Editing an antibody Fv against the thioesterase THEM4

The surface this antibody covers on acyl-coenzyme A thioesterase THEM4, from an Omnitrophica bacterium, is made of strands and neighboring loops that mix hydrophobic, polar and charged side chains. All structures and binding outcomes here are computed, and none has been tested by experiment.

Target sequence: MKKLELKDDGFCFVCGKKNRFGLKIDFTLEKPDKISCEFTPQKQHQGYANIVHGGIIGLILDEAMVQLLWKQGKLAVTADFQMRLREAAYTGEKLNFCARITKRKKRLIHTEATCCNMRGGIIAHAQAKCVLV

Starting design: VH: EVQLQQSGAELVKPGASVKLSCTASGFTITGYFLHWVKQRPEQGLEWIGRIFPKFELIKYDPKFQGKATITADTSSNTAYLQLSSLTSEDTAVYYCARITSNDYWGQGTTLTVSS VL: DIVLTQSQKFMSTSVGDRVSVTCKASQNVEKDMAWYQQKPGQSPKALIYSATRLTSGVPDRFTGSGSGTDFTLTISNVQSEDLAEYFCQQSYSFPTTFGGGTKLEIK

A model of the two together, with the target as the first chain:
Amino acid sequence: MKKLELKDDGFCFVCGKKNRFGLKIDFTLEKPDKISCEFTPQKQHQGYANIVHGGIIGLILDEAMVQLLWKQGKLAVTADFQMRLREAAYTGEKLNFCARITKRKKRLIHTEATCCNMRGGIIAHAQAKCVLV
Amino acid sequence: EVQLQQSGAELVKPGASVKLSCTASGFTITGYFLHWVKQRPEQGLEWIGRIFPKFELIKYDPKFQGKATITADTSSNTAYLQLSSLTSEDTAVYYCARITSNDYWGQGTTLTVSS
Amino acid sequence: DIVLTQSQKFMSTSVGDRVSVTCKASQNVEKDMAWYQQKPGQSPKALIYSATRLTSGVPDRFTGSGSGTDFTLTISNVQSEDLAEYFCQQSYSFPTTFGGGTKLEIK
Repeated sequence: MKKLELKDDGFCFVCGKKNRFGLKIDFTLEKPDKISCEFTPQKQHQGYANIVHGGIIGLILDEAMVQLLWKQGKLAVTADFQMRLREAAYTGEKLNFCARITKRKKRLIHTEATCCNMRGGIIAHAQAKCVLV
Repeated sequence: EVQLQQSGAELVKPGASVKLSCTASGFTITGYFLHWVKQRPEQGLEWIGRIFPKFELIKYDPKFQGKATITADTSSNTAYLQLSSLTSEDTAVYYCARITSNDYWGQGTTLTVSS
Repeated sequence: DIVLTQSQKFMSTSVGDRVSVTCKASQNVEKDMAWYQQKPGQSPKALIYSATRLTSGVPDRFTGSGSGTDFTLTISNVQSEDLAEYFCQQSYSFPTTFGGGTKLEIK
């Protein structure tokens, strides 16, 4: 992969504070290799009536895995992202997201992430392969 | 099918510690949150905390910080609740639960702390 | 901590009646409210989650309503097996908390 200049200008759709249309999610490092956040989807984030759009869940899962690497000072791009939706999430329901690094093989970093509701029901699980630049 | 089998009743003295167990069958605990709940007749239900073994995520009600220790052993498919420095306030029934769109509760373990 | 108040500690009813159990939260919990049933000598059983959604296998004579701070569990056509204590639970904020319970007696 060619060398990329990766910059944060505050307009990330998920975490950017300057993006008025963004989700403005704050991610918290729980451990050096684990990160988390909370988000309560609203009506504008639905797919079918009252059901959170799976793509909203997916982009938060992806961002959690990227943010984890970024906060470790690692510059990486997502090469592969897979998600399985297990249960529906409903608008107005607070969700918890967590991501961790599962292994590293040379410049390839494997990550995984999970979305759950506050009761502990698992909404979705994702895995990604990220390549150091 | 899905079952949570809890350890038997305990009678212990004040100041001691106890470790309660909750063994799952019909599923693997690694990929689920397991909760611990305390029930006393006059105090009702109190959430102690939960564990998600896959990510080693443990969260406690602050009232149980230092009192309760939640662990899991994925090789035996068992979650544990350890209670330390026992007092009469710890006399209760303790439940473990897997909570999803279909929740499953263990049968409860009666702990009696008596001098 | 978010305090959940179930103002009625006891309710008495007859088979075939309609009863409502109320729960008031000390602050806005949006729709993150669940209802549990506990029959004598048994573990709790979830009836309703996300304020209005039935758990699998629960009869549709149980309905949940409300959002924000005021929530209701309604039992239509009460049956003798509905003799139990009913608890609300919020999962909006940690620690998750339970209401004090409402004992439903069937005369």

The strands include target residues C98 to R100, E112 to T114 and G120 to I122, while the loops contribute R86 to A88, Y90 to K94, M118 and R119. Antibody residues are marked HC (heavy chain) or LC (light chain) and numbered sequentially along each chain. Unmarked residues belong to the target. Each variant is built on the best design so far, called the working design, and compared with it.

1. LC Y92F, when placed in the starting design, is predicted to shift binding unfavorably. The edit removes a hydroxyl from CDR-L3 and keeps the ring. Neither version can be placed reliably on the target, so contacts cannot explain the difference. LC Y92 stays.

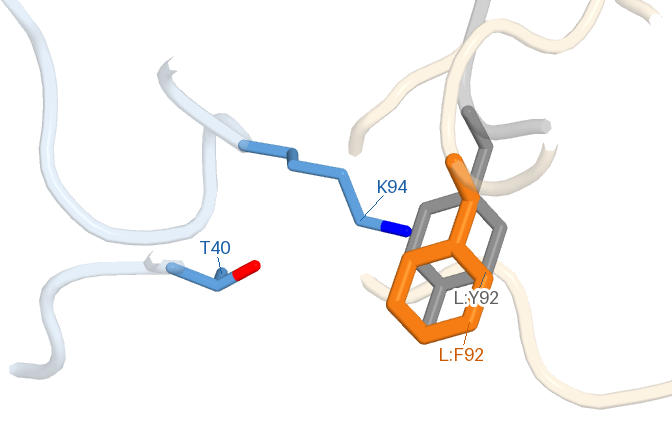
LC Y92F is shown with target T40 and K94, with the old side chain in gray, the new one in orange and target residues in blue. Each close-up shows one of several predicted models, with close polar atoms joined by dashes; the text follows the consensus of the predictions, so the two can differ.

2. For HC F52Y, in CDR-H2, predicted affinity is improved. The tyrosine rests against T114 and I122 on the strands and hydrogen bonds to T114. A ring bearing a hydroxyl plausibly suits this partly polar patch, although the uncertain placement of the starting design prevents a direct comparison of contacts. The edit is carried forward.

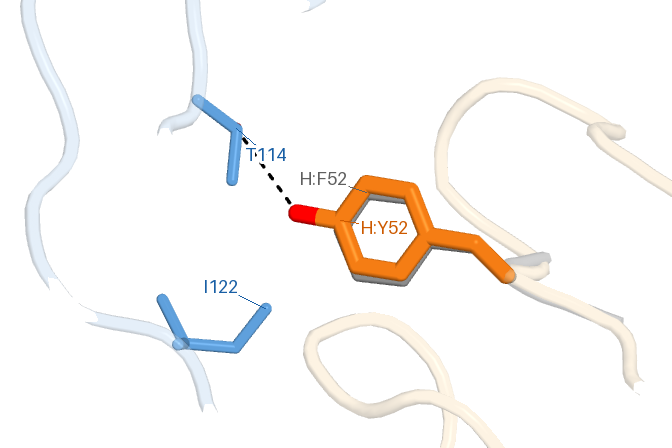
HC F52Y is shown with target T114 and I122.

3. The likely effect of HC T100S, in CDR-H3, is that binding gets much stronger. Serine keeps the hydrogen bond from its backbone to R119 but gives up threonine's packing on G121. Nearby, HC S101 gains a hydrogen bond to E87 and LC S91 meets R119, while LC E30 lets go of Q42, and LC D32 of E93 and K94. Removing a methyl group may let the antibody settle differently around R119, though the contacts do not fully explain so large a gain. The edit is kept.

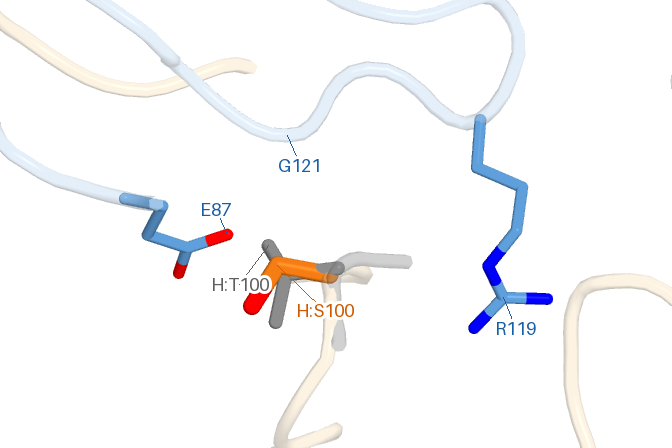
HC T100S is shown with target E87, R119 and G121.

4. The HC K54R variant should bind more tightly than the working design. Both residues at this CDR-H2 position form a salt bridge with E112 and lie against H125, but arginine also packs on E112. Its broad, flat charged group may fit better here, even though backbone hydrogen bonds from this position to R100 and from LC Y92 to K94 are lost. The arginine joins the working design.

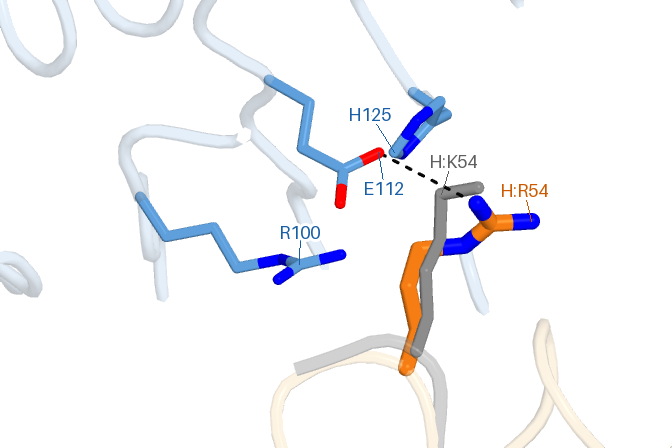
HC K54R is shown with target R100, E112 and H125.

5. HC E56D + HC S101N + LC D32Y is expected to strengthen the complex. In CDR-H2, HC E56 only grazes K34, and the shorter aspartate has no lasting contact. In CDR-H3, HC N101 trades serine's hydrogen bond to E87 for packing on that residue and a hydrogen bond to the A88 backbone. In CDR-L1, LC Y32 replaces a negative charge close to E93 with a ring that lies against E93 and M118 and hydrogen bonds to the K94 backbone. Elsewhere, LC K31 packs on E93, LC R53 forms a salt bridge with it, and the HC R54 backbone bonds to R100. HC H35 and HC R50 lose hydrogen bonds to the target backbone, and HC L57 leaves C98. Relieving repulsion at E93 may help, but no edit can be credited alone. All three are carried forward.

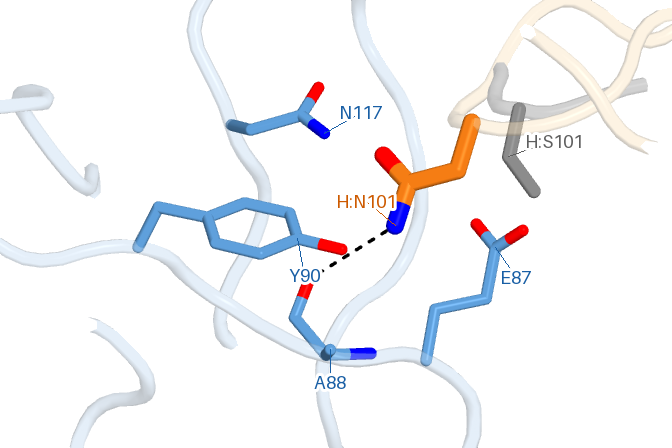
HC S101N is shown with target E87, A88, Y90 and N117.

6. Predicted affinity after HC G31D stands about level with that of the working design. The glycine in CDR-H1 only brushes I122, whereas aspartate packs against R86 and forms a salt bridge with it. HC Y32 also meets R86, and HC R54 no longer sits near that like charge. The cost of stripping water from the new charge pair may cancel its benefit. The glycine is retained.

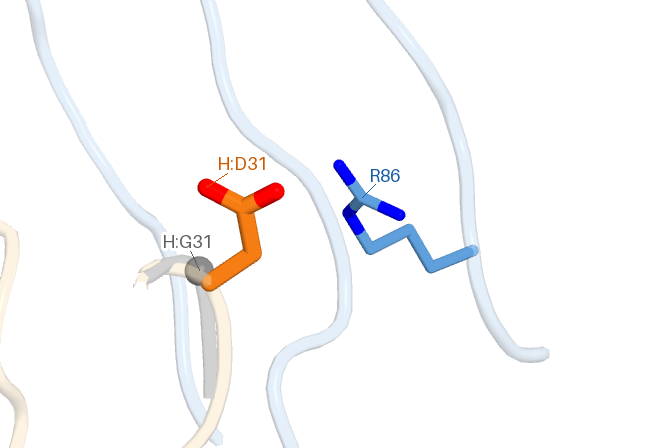
HC G31D is shown with target R86.

7. HC G31D + HC Y32E + LC F94W, when placed in the working design, shifts modeled binding unfavorably. HC E32 forms a salt bridge with R86, replacing a tyrosine that lightly touches R86 and I122. HC D31 now only skims those residues, and LC position 94, in CDR-L3, makes no steady contact with either ring. HC I99 gains a backbone hydrogen bond with G121, and HC R54 again clears R86. These contacts do not explain the decline or single out an edit, and all three are dropped.

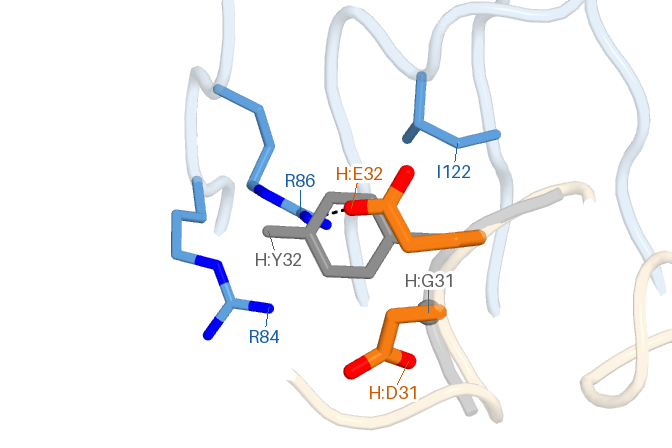
HC G31D + HC Y32E is shown with target R84, R86 and I122.

8. For HC F55S, in CDR-H2, predicted affinity is compromised. Phenylalanine spreads across the strands at C98, A99, R100, E112 and A113, while serine offers just a hydrogen bond to E112. The neighbors loosen too: HC Y52 loses its bond to T114, and HC R54 its bond to R100 and its packing on E112. New contacts from HC Y32 to R86 and HC S100 to N117 apparently cannot replace the ring. HC F55 stays.

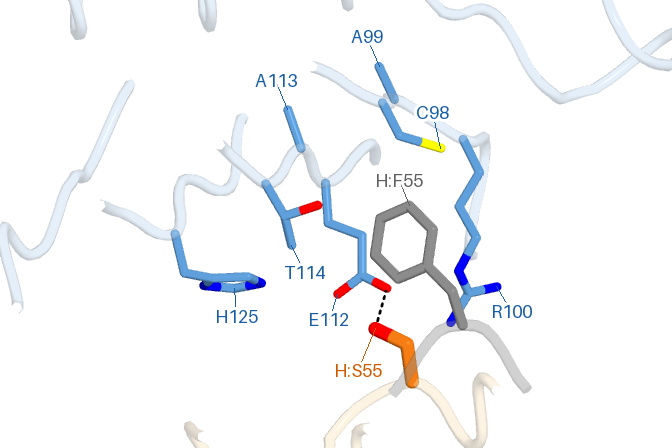
HC F55S is shown with target C98 to R100, E112 to T114 and H125.

9. The likely effect of HC N101K is that binding gets much weaker. Asparagine packs on E87 and hydrogen bonds to the A88 backbone. Lysine hardly reaches E87 despite their opposite charges, and LC K31 comes away from E93. This CDR-H3 site seems to suit a short polar group better than a long, flexible charge. The working design keeps asparagine.

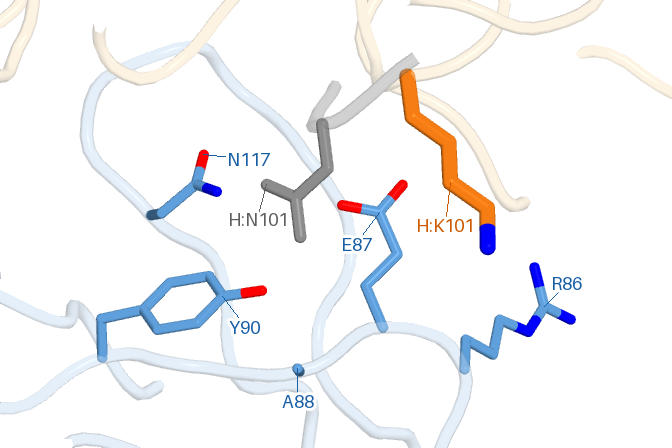
HC N101K is shown with target R86, E87, A88, Y90 and N117.

10. The HC D103S variant should bind less tightly than the working design. This CDR-H3 aspartate forms a salt bridge with R119, and serine finds no steady partner. R119 also loses packing from HC I99 and a hydrogen bond from LC Y36. Although HC N101 now bonds to R119 and LC Y49 to Y90, the negative charge probably does more to hold the arginine between the chains. The edit is set aside.

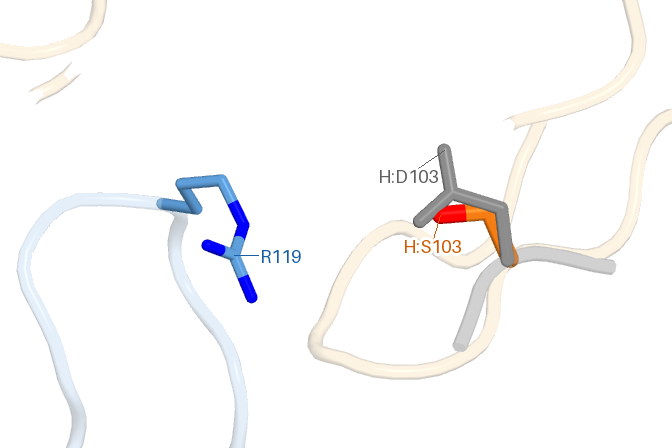
HC D103S is shown with target R119.

11. HC Y52N is expected to weaken the complex greatly. Asparagine loses tyrosine's packing and hydrogen bond at T114 and only grazes I122, while HC F55 slips off A99. Gains by HC Y32 at R86 and LC S91 at the M118 backbone do not compensate. Together with the earlier phenylalanine, this suggests that the site favors both the ring's reach and its hydroxyl. HC Y52 is retained.

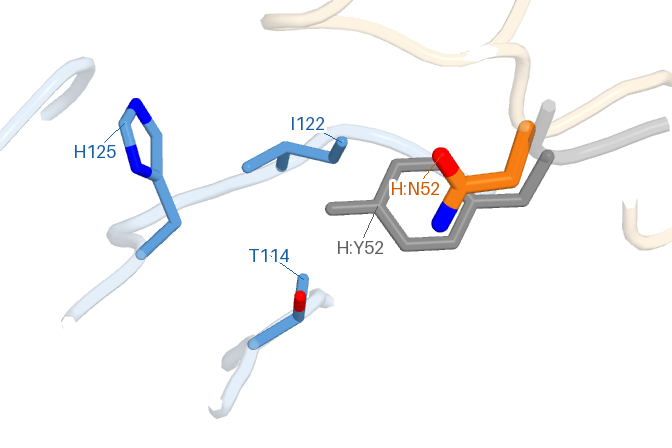
HC Y52N is shown with target T114, I122 and H125.

12. Computed affinity after LC Y32R stands below that of the working design. Arginine still packs on E93 but forms no salt bridge. It leaves M118 and bonds to the backbone of G92 instead of K94. HC R50 and LC F94 pick up M118, but HC R54 and HC N101 lose their bonds to R100 and A88, and LC K31 leaves E93. Tyrosine's shape appears to matter more here than an opposite charge, and it stays.

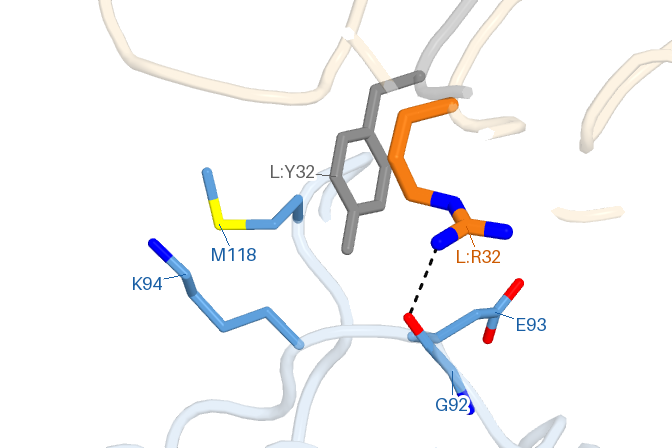
LC Y32R is shown with target G92, E93, K94 and M118.

13. HC F55Y, when placed in the working design, is predicted to shift binding unfavorably. Tyrosine keeps contact with C98 and R100 and adds a hydrogen bond to T114, but no longer packs on A99, E112 or A113. HC R54 also loses its packing on E112. Accommodating the hydroxyl probably displaces the ring, so that, as with serine, a hydrogen bond comes at the expense of broad packing. Phenylalanine is kept.

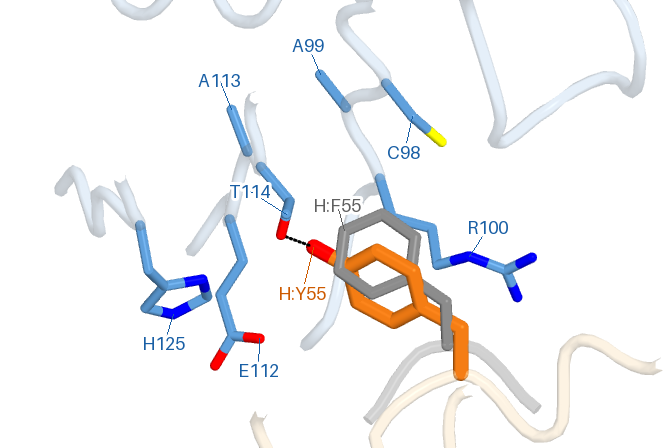
HC F55Y is shown with target C98 to R100, E112 to T114 and H125.

14. For HC S100D, predicted affinity is compromised. In the current working design, this serine hydrogen bonds to E87. Aspartate keeps the backbone bond to R119 but puts a negative charge beside E87, and HC I99 loses its packing on R119. Repulsion is the likely cause, despite a new hydrogen bond from HC N101 to E87. The serine stays.

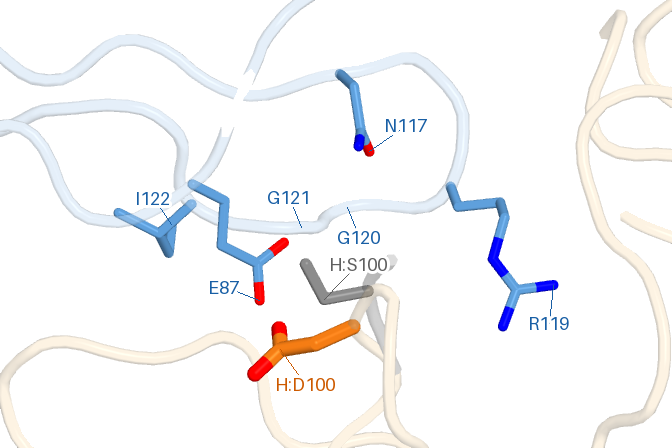
HC S100D is shown with target E87, N117 and R119 to I122.

The best design overall is variant 5, which carries HC F52Y + HC K54R + HC E56D + HC T100S + HC S101N + LC D32Y. It is predicted to bind far better than the starting design, and its interface is modeled with confidence.

Final design: VH: EVQLQQSGAELVKPGASVKLSCTASGFTITGYFLHWVKQRPEQGLEWIGRIYPRFDLIKYDPKFQGKATITADTSSNTAYLQLSSLTSEDTAVYYCARISNNDYWGQGTTLTVSS VL: DIVLTQSQKFMSTSVGDRVSVTCKASQNVEKYMAWYQQKPGQSPKALIYSATRLTSGVPDRFTGSGSGTDFTLTISNVQSEDLAEYFCQQSYSFPTTFGGGTKLEIK

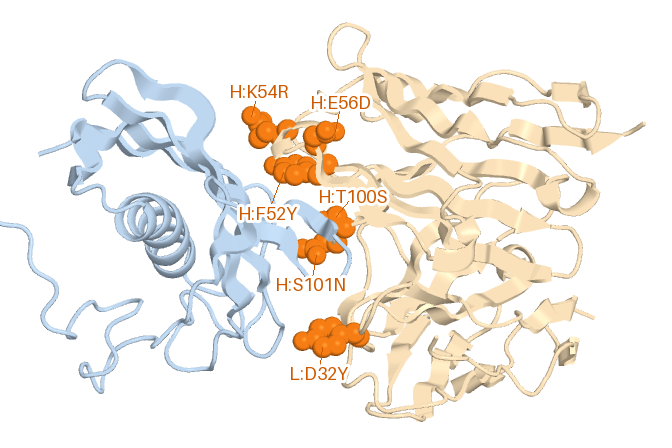
The final complex is shown with the target in pale blue, the antibody in pale orange and the side chains that differ from the start as orange spheres.

On this target's strands, the predictions favor large CDR-H2 side chains: tyrosine at HC 52 for T114 and I122, arginine at HC 54 for E112 and H125, and phenylalanine at HC 55 for the patch around A99 and A113. Near E87, they favor short, neutral polar residues, with serine at HC 100 and asparagine at HC 101. R119 is best met by aspartate at HC 103, supported by HC I99, LC Y36, LC Y49 and LC S91. Around E93 and M118, they favor tyrosine at LC 32, with LC K31, LC S50 and LC R53 also engaging E93.

The predictions argue against trading the CDR-H2 rings for small polar residues, adding a hydroxyl at HC 55, or placing acidic side chains beside E87 and probably E93. An opposite charge is not enough by itself: lysine at HC 101 and arginine at LC 32 lower modeled affinity, and a salt bridge to R86 brings no predicted gain.